# Antibody changes at the surface of a PIN-family toxin

The target is a putative PIN-family toxin component of a toxin-antitoxin system.

Target sequence: MRIFLDTNVLASALGTRGLCEDVLRETLASHELIISKALLRELERVLVKKFKVPTAIVDNAIAFLKQASTEANHKSSMKIPIHDKDDIIILSDAIEGNTGLFVTGDKELLELKKIDKMKVLSPREYWNYLKKR

Starting antibody Fv: VH: EVQLVESGGGLVQPGGSLRLSCAASGFTFDDSLMHWVRQAPGKGLEWVAGIYTASDNTYYADSVKGRFTISADTSKNTAYLQMNSLRAEDTAVYYCARDLNTSVPGFGYWGQGTLVTVSS VL: DIQMTQSPSSLSASVGDRVTITCRASQFVTNNALAWYQQKPGKAPKLLIYGASTLQSGVPSRFSGSGSGTDFTLTISSLQPEDFATYYCQQFLFYAWTFGQGTKVEIK

The site is mostly helical, including target Leu14 and the stretch from Thr55 to Gln67, with a loop at Lys52 to Pro54. Numbering is sequential along each chain. Antibody residues are labelled heavy or light, and unlabelled residues belong to the target.

All structures and binding effects here are computed predictions, and none is a laboratory measurement. Each variant is compared with the parent sequence, the best design up to that point.

## Heavy tyrosine 59 to valine

Heavy Tyr59, in CDR-H2, rests against Ile57. The variant carrying valine is predicted to underperform the parent sequence. Its placement on the target is uncertain, but valine may be too short to reach Ile57. The change is dropped.

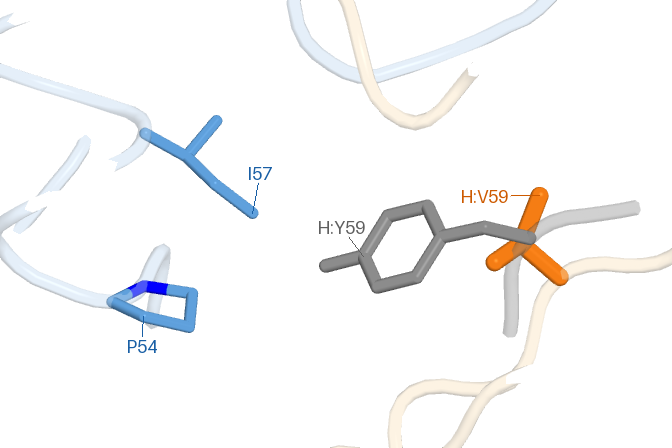
Heavy tyrosine 59 to valine near Pro54 and Ile57, with the old side chain gray, the new one orange and target residues blue. These views use one predicted model apiece and draw its polar contacts as dashes; only those that persist from model to model count as bonds in the text.

## Heavy tyrosine 52 to leucine and serine 103 to glycine

Heavy Tyr52 lies against Lys52 and Pro54, while heavy Ser103, in CDR-H3, grazes Thr55 and Ala56. Under these changes, predicted affinity moves downward, and both are dropped. No reliable pose emerges. Losing a ring beside proline or making the loop more flexible could each be responsible.

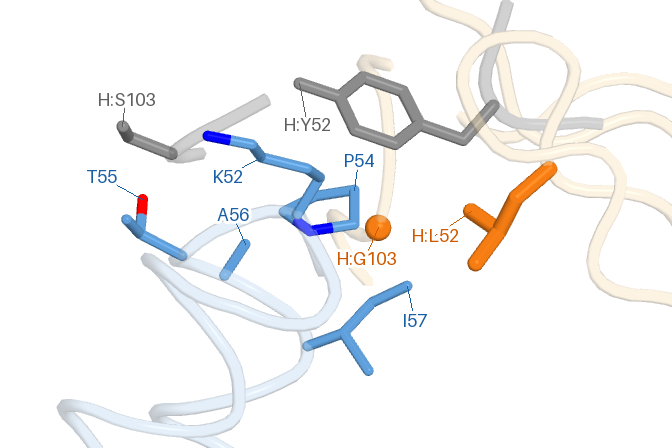
Heavy tyrosine 52 to leucine and serine 103 to glycine, with Lys52, Pro54, Thr55 and Ala56.

## Heavy leucine 33 to phenylalanine and asparagine 57 to serine

Heavy Leu33, in CDR-H1, brushes Pro54 and Ile57, and heavy Asn57 hydrogen-bonds to the Phe51 backbone. The resulting variant is a much looser predicted binder and is set aside. Its contacts are unresolved, though serine may fall short of that backbone and phenylalanine may crowd the interface.

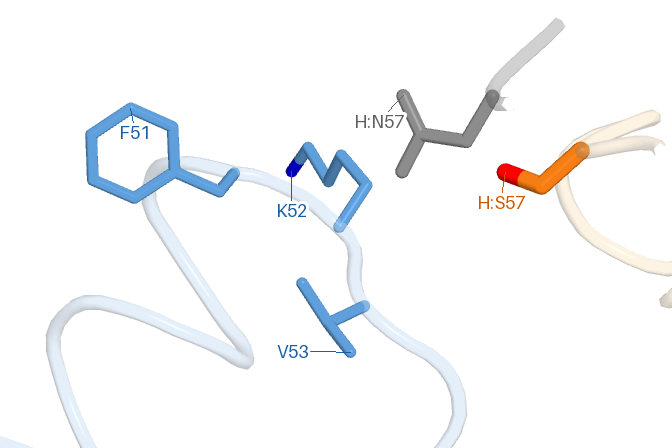
Heavy asparagine 57 to serine beside Phe51, Lys52 and Val53.

## Light threonine 30 to isoleucine

Light Thr30, in CDR-L1, hydrogen-bonds to Asn60 and contacts Ala63. The predicted binding outlook with isoleucine is negative, so threonine stays. The model cannot place this variant with confidence. Isoleucine keeps the branched shape but lacks the hydroxyl, suggesting that Asn60 needs a polar partner here.

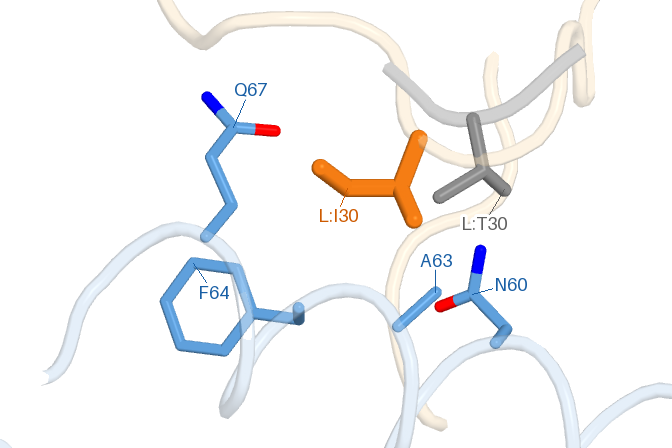
Light threonine 30 to isoleucine near Asn60, Ala63, Phe64 and Gln67.

## Heavy serine 55 to glutamate and light tyrosine 95 to glutamate

Heavy Ser55 touches Lys52 and hydrogen-bonds to its backbone. Light Tyr95, in CDR-L3, bonds to the Leu14 backbone and nestles against Leu14, Gly15, Val53 and Ile57. The glutamates render the antibody far less potent in predicted binding, and neither is kept. There is no dependable pose, but burying a charge on that largely nonpolar patch is one plausible cost.

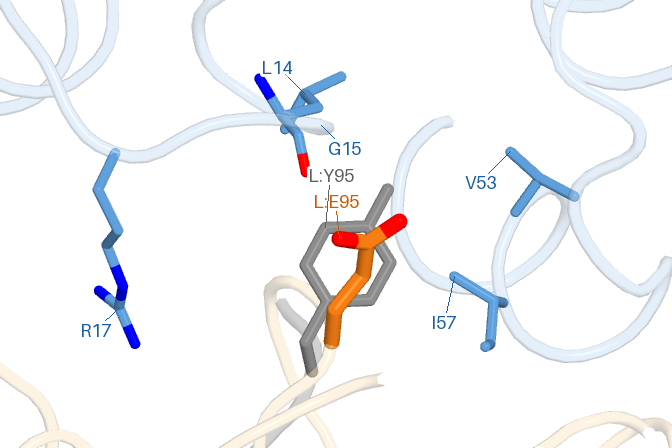
Light tyrosine 95 to glutamate among Leu14, Gly15, Arg17, Val53 and Ile57.

## Heavy leucine 33 to asparagine and threonine 102 to asparagine

Heavy Leu33 sits at the edge of Pro54 and Ile57, and heavy Thr102 makes a backbone-to-backbone hydrogen bond with Ala56. Following these changes, predicted binding is sharply reduced, and both are discarded. With no settled pose, the cause is unclear. Either side chain may help shape its loop.

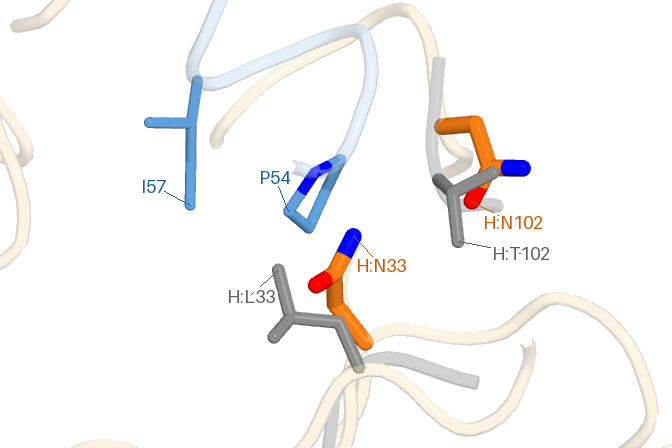
Heavy leucine 33 and threonine 102, each changed to asparagine, near Pro54 and Ile57.

## Light phenylalanine 94 to leucine

Light Phe94 contacts Leu14 and Phe64. With leucine, the antibody is predicted to roughly match the parent sequence, which stays unchanged. Light Leu94 keeps Leu14, trades Phe64 for Ala61 and bonds to Asn60 through its backbone. A smaller hydrophobic side chain seems sufficient here.

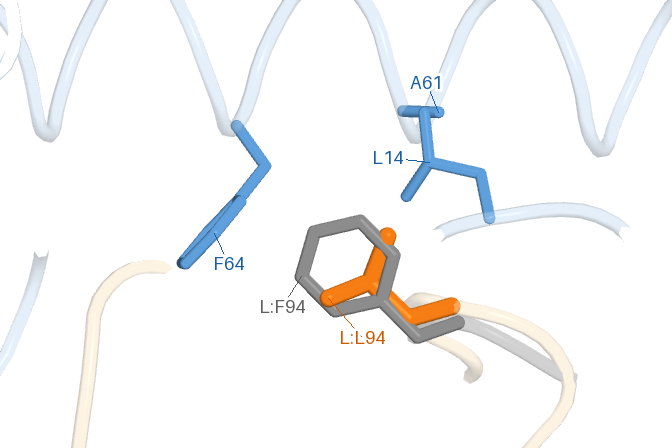
Light phenylalanine 94 to leucine with Leu14, Ala61 and Phe64.

## Heavy threonine 102 to valine and light tyrosine 95 to asparagine

Heavy Thr102 pairs with the Ala56 backbone, and light Tyr95 spans the patch from Leu14 to Ile57. Under these changes, computed affinity falls steeply, and neither is kept. The pose is uncertain. Asparagine would cover less of the patch, while valine removes a hydroxyl that may support CDR-H3.

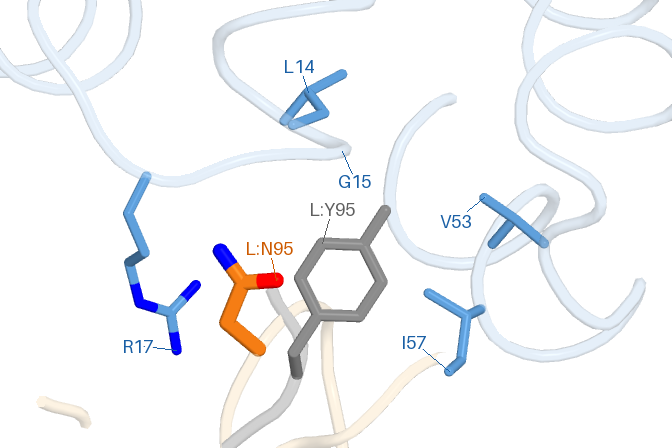
Light tyrosine 95 to asparagine, laid onto the parent's pose, near Leu14, Gly15, Val53 and Ile57.

## Heavy serine 55 to threonine and asparagine 101 to glycine

Heavy Ser55 bonds to the Lys52 backbone, while heavy Asn101 has no persistent target contact. This variant is a far looser predicted binder and is dropped. No trustworthy contacts are available to explain the loss. The extra methyl might crowd Lys52, or glycine might loosen CDR-H3.

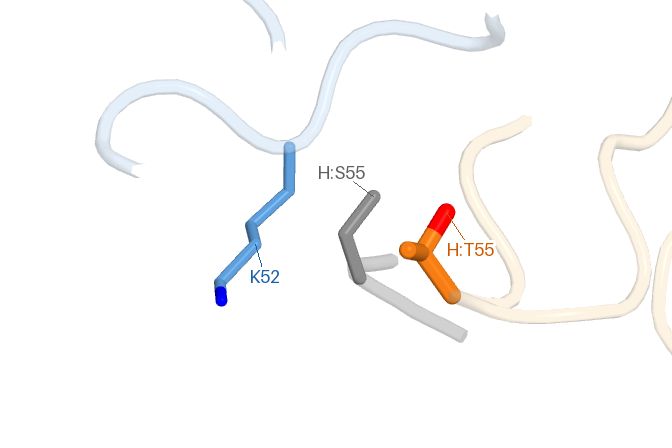
Heavy serine 55 to threonine beside Lys52.

## Heavy proline 105 to leucine

Heavy Pro105, in CDR-H3, only skims Ala56. The predicted outlook with leucine is strongly positive, and this variant becomes the parent sequence. Heavy Leu105 presses against Ala56 and Asn60. Light Asn32 also meets Asn60, while light Phe92 loses its backbone bond to that residue. Leucine probably fills space against the helix that proline leaves open, and removing the proline ring may also let the loop adjust.

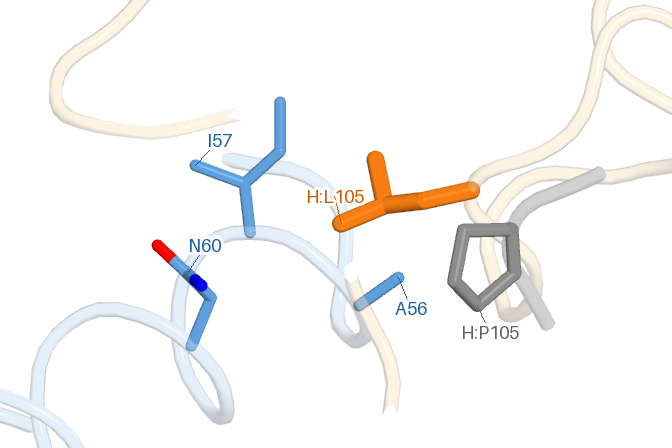
Heavy proline 105 to leucine with Ala56, Ile57 and Asn60.

## Light phenylalanine 92 to glutamine and tyrosine 95 to phenylalanine

Light Phe92 lies against Ile57 and Asn60. Light Tyr95 bonds to the Leu14 backbone and touches Leu14, Gly15 and Ile57. The changes render the antibody less potent in predicted binding and are dropped.

Light Gln92 only grazes Asn60. Light Phe95 keeps the nonpolar contacts and adds Val53 but loses the hydrogen bond. New contacts from heavy Leu33 to Pro54 and a salt bridge from heavy Asp62 to Arg17 apparently do not compensate. Lost packing at light position 92 is a plausible cause, though it is not isolated here.

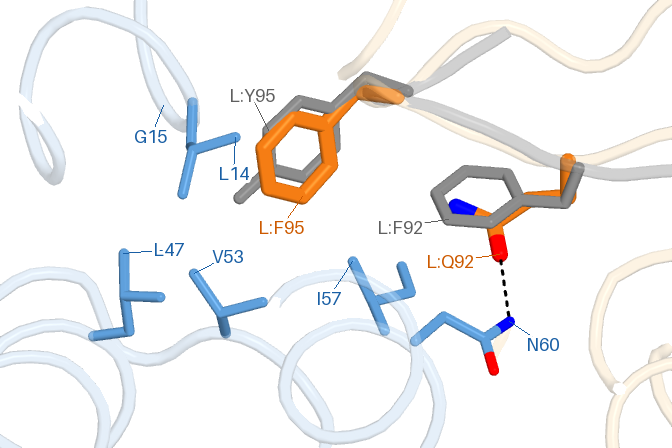
Light phenylalanine 92 to glutamine and tyrosine 95 to phenylalanine, with Leu14, Gly15, Val53, Ile57 and Asn60.

## Light leucine 93 to asparagine

Light Leu93 touches Phe64. Following the change, predicted binding is essentially unaltered, so the parent sequence stands. Light Asn93 makes no lasting contact, light Phe94 gains Ala61, and light Tyr95 loses Gly15 and its bond to Leu14. The leucine's contact appears dispensable.

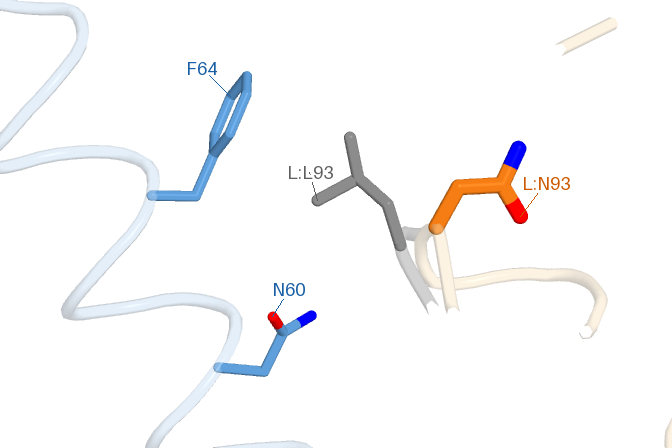
Light leucine 93 to asparagine near Asn60 and Phe64.

## Light phenylalanine 92 to leucine

Light Phe92 covers Ile57 and Asn60. The leucine variant is predicted to underperform the parent sequence and is not kept. Light Leu92 offers only a backbone bond to Asn60. Light Asn32 loses Asn60, and light Tyr95 loses Gly15 and its bond to Leu14. Gains elsewhere, including the salt bridge from heavy Asp62 to Arg17, seem insufficient. Neither leucine nor glutamine reproduces the ring's packing, suggesting that its size and flat shape matter.

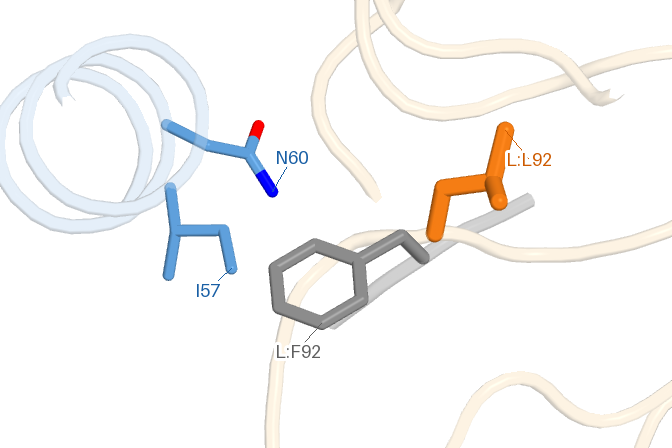
Light phenylalanine 92 to leucine beside Ile57 and Asn60.

## Light tyrosine 95 to glutamine and tryptophan 97 to threonine

Both original rings touch Ile57, and light Tyr95 also engages Leu14 and Gly15. Under these changes, predicted affinity drops a long way, and both are discarded. Light Gln95 retains only the Leu14 backbone bond, and light Thr97 makes no steady contact. Light Phe92 also loses its packing, though it gains a backbone bond to Asn60. Stripping aromatic cover from Ile57 is the likely cost.

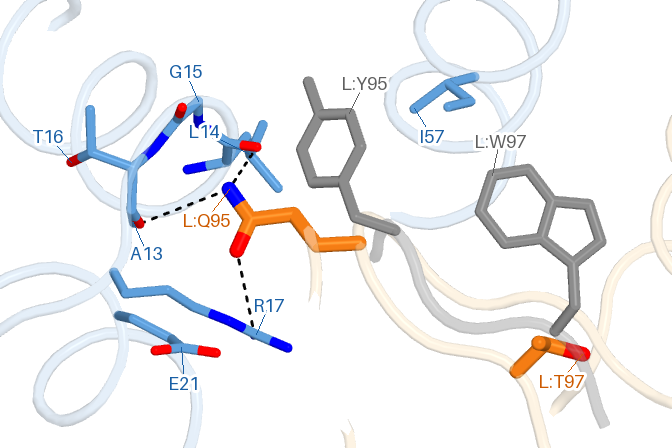
Light tyrosine 95 to glutamine and tryptophan 97 to threonine, with Leu14, Gly15 and Ile57.

## Light leucine 93 to asparagine and phenylalanine 94 to leucine

Light Leu93 touches Phe64, and light Phe94 touches Leu14 and Phe64. The variant combining these changes is a tighter predicted binder and becomes the parent sequence.

Light Asn93 brushes Asn60, while light Leu94 contacts Leu14, Ala61 and Phe64. The backbones of light Leu94 and light Phe92 bond to Asn60, and heavy Thr102 and heavy Ser103 gain hydrogen bonds to Thr55. Light Tyr95 gives up Gly15 and its bond to Leu14. Each change is about neutral alone, so together they may let CDR-L3 settle better against the helix. However, the lone leucine change predates heavy Leu105, which may also matter.

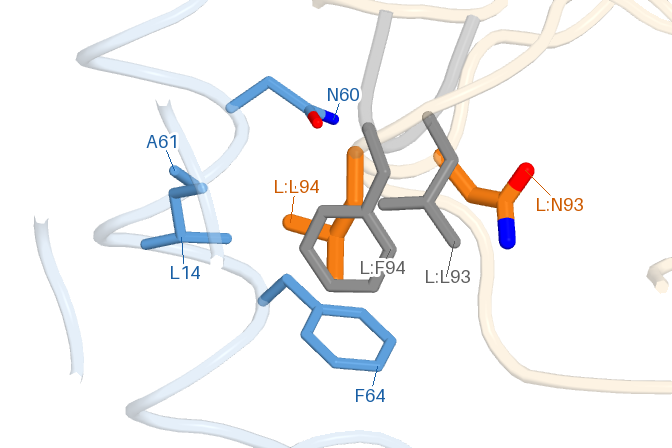
Light leucine 93 to asparagine and phenylalanine 94 to leucine, with Leu14, Asn60, Ala61 and Phe64.

## The resulting design and what the target wants

The best design carries heavy proline 105 to leucine, light leucine 93 to asparagine and light phenylalanine 94 to leucine. It is predicted to bind far better than the starting antibody, with moderate confidence in the modelled interface.

Final sequence: VH: EVQLVESGGGLVQPGGSLRLSCAASGFTFDDSLMHWVRQAPGKGLEWVAGIYTASDNTYYADSVKGRFTISADTSKNTAYLQMNSLRAEDTAVYYCARDLNTSVLGFGYWGQGTLVTVSS VL: DIQMTQSPSSLSASVGDRVTITCRASQFVTNNALAWYQQKPGKAPKLLIYGASTLQSGVPSRFSGSGSGTDFTLTISSLQPEDFATYYCQQFNLYAWTFGQGTKVEIK

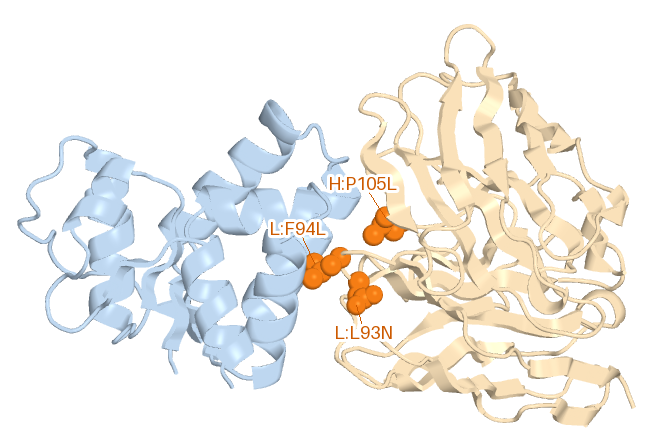
The final complex, with the target pale blue, the antibody pale orange and side chains that differ from the start as orange spheres.

The predictions favor hydrophobic cover along the helix from Ala56 to Phe64. Leucine at heavy 105, against Ala56, gives the largest gain. Ile57 is best served by aromatic rings, with single changes supporting heavy Tyr59 and light Phe92, and weaker evidence for light Trp97. Leucine at light 94, paired with asparagine at light 93, suits Leu14, Ala61 and Phe64.

They also favor hydrogen-bond partners around that core: light Thr30 for Asn60, heavy Ser55 and heavy Asn57 for the Lys52 and Phe51 backbones, and heavy Thr102 and heavy Ser103 near Thr55. Heavy Tyr52 covers Pro54, and light Tyr95 ends up against Ala13 and Glu21, bonded to the Ala13 backbone. Apart from light Thr30, these residues are changed only in pairs, so their individual importance is uncertain.

The predictions argue against shrinking the rings around Ile57, removing the hydroxyl at light 30, or trading packing for a peripheral salt bridge. Smaller polar or charged residues at light 95 also appear only in variants predicted to bind much more weakly.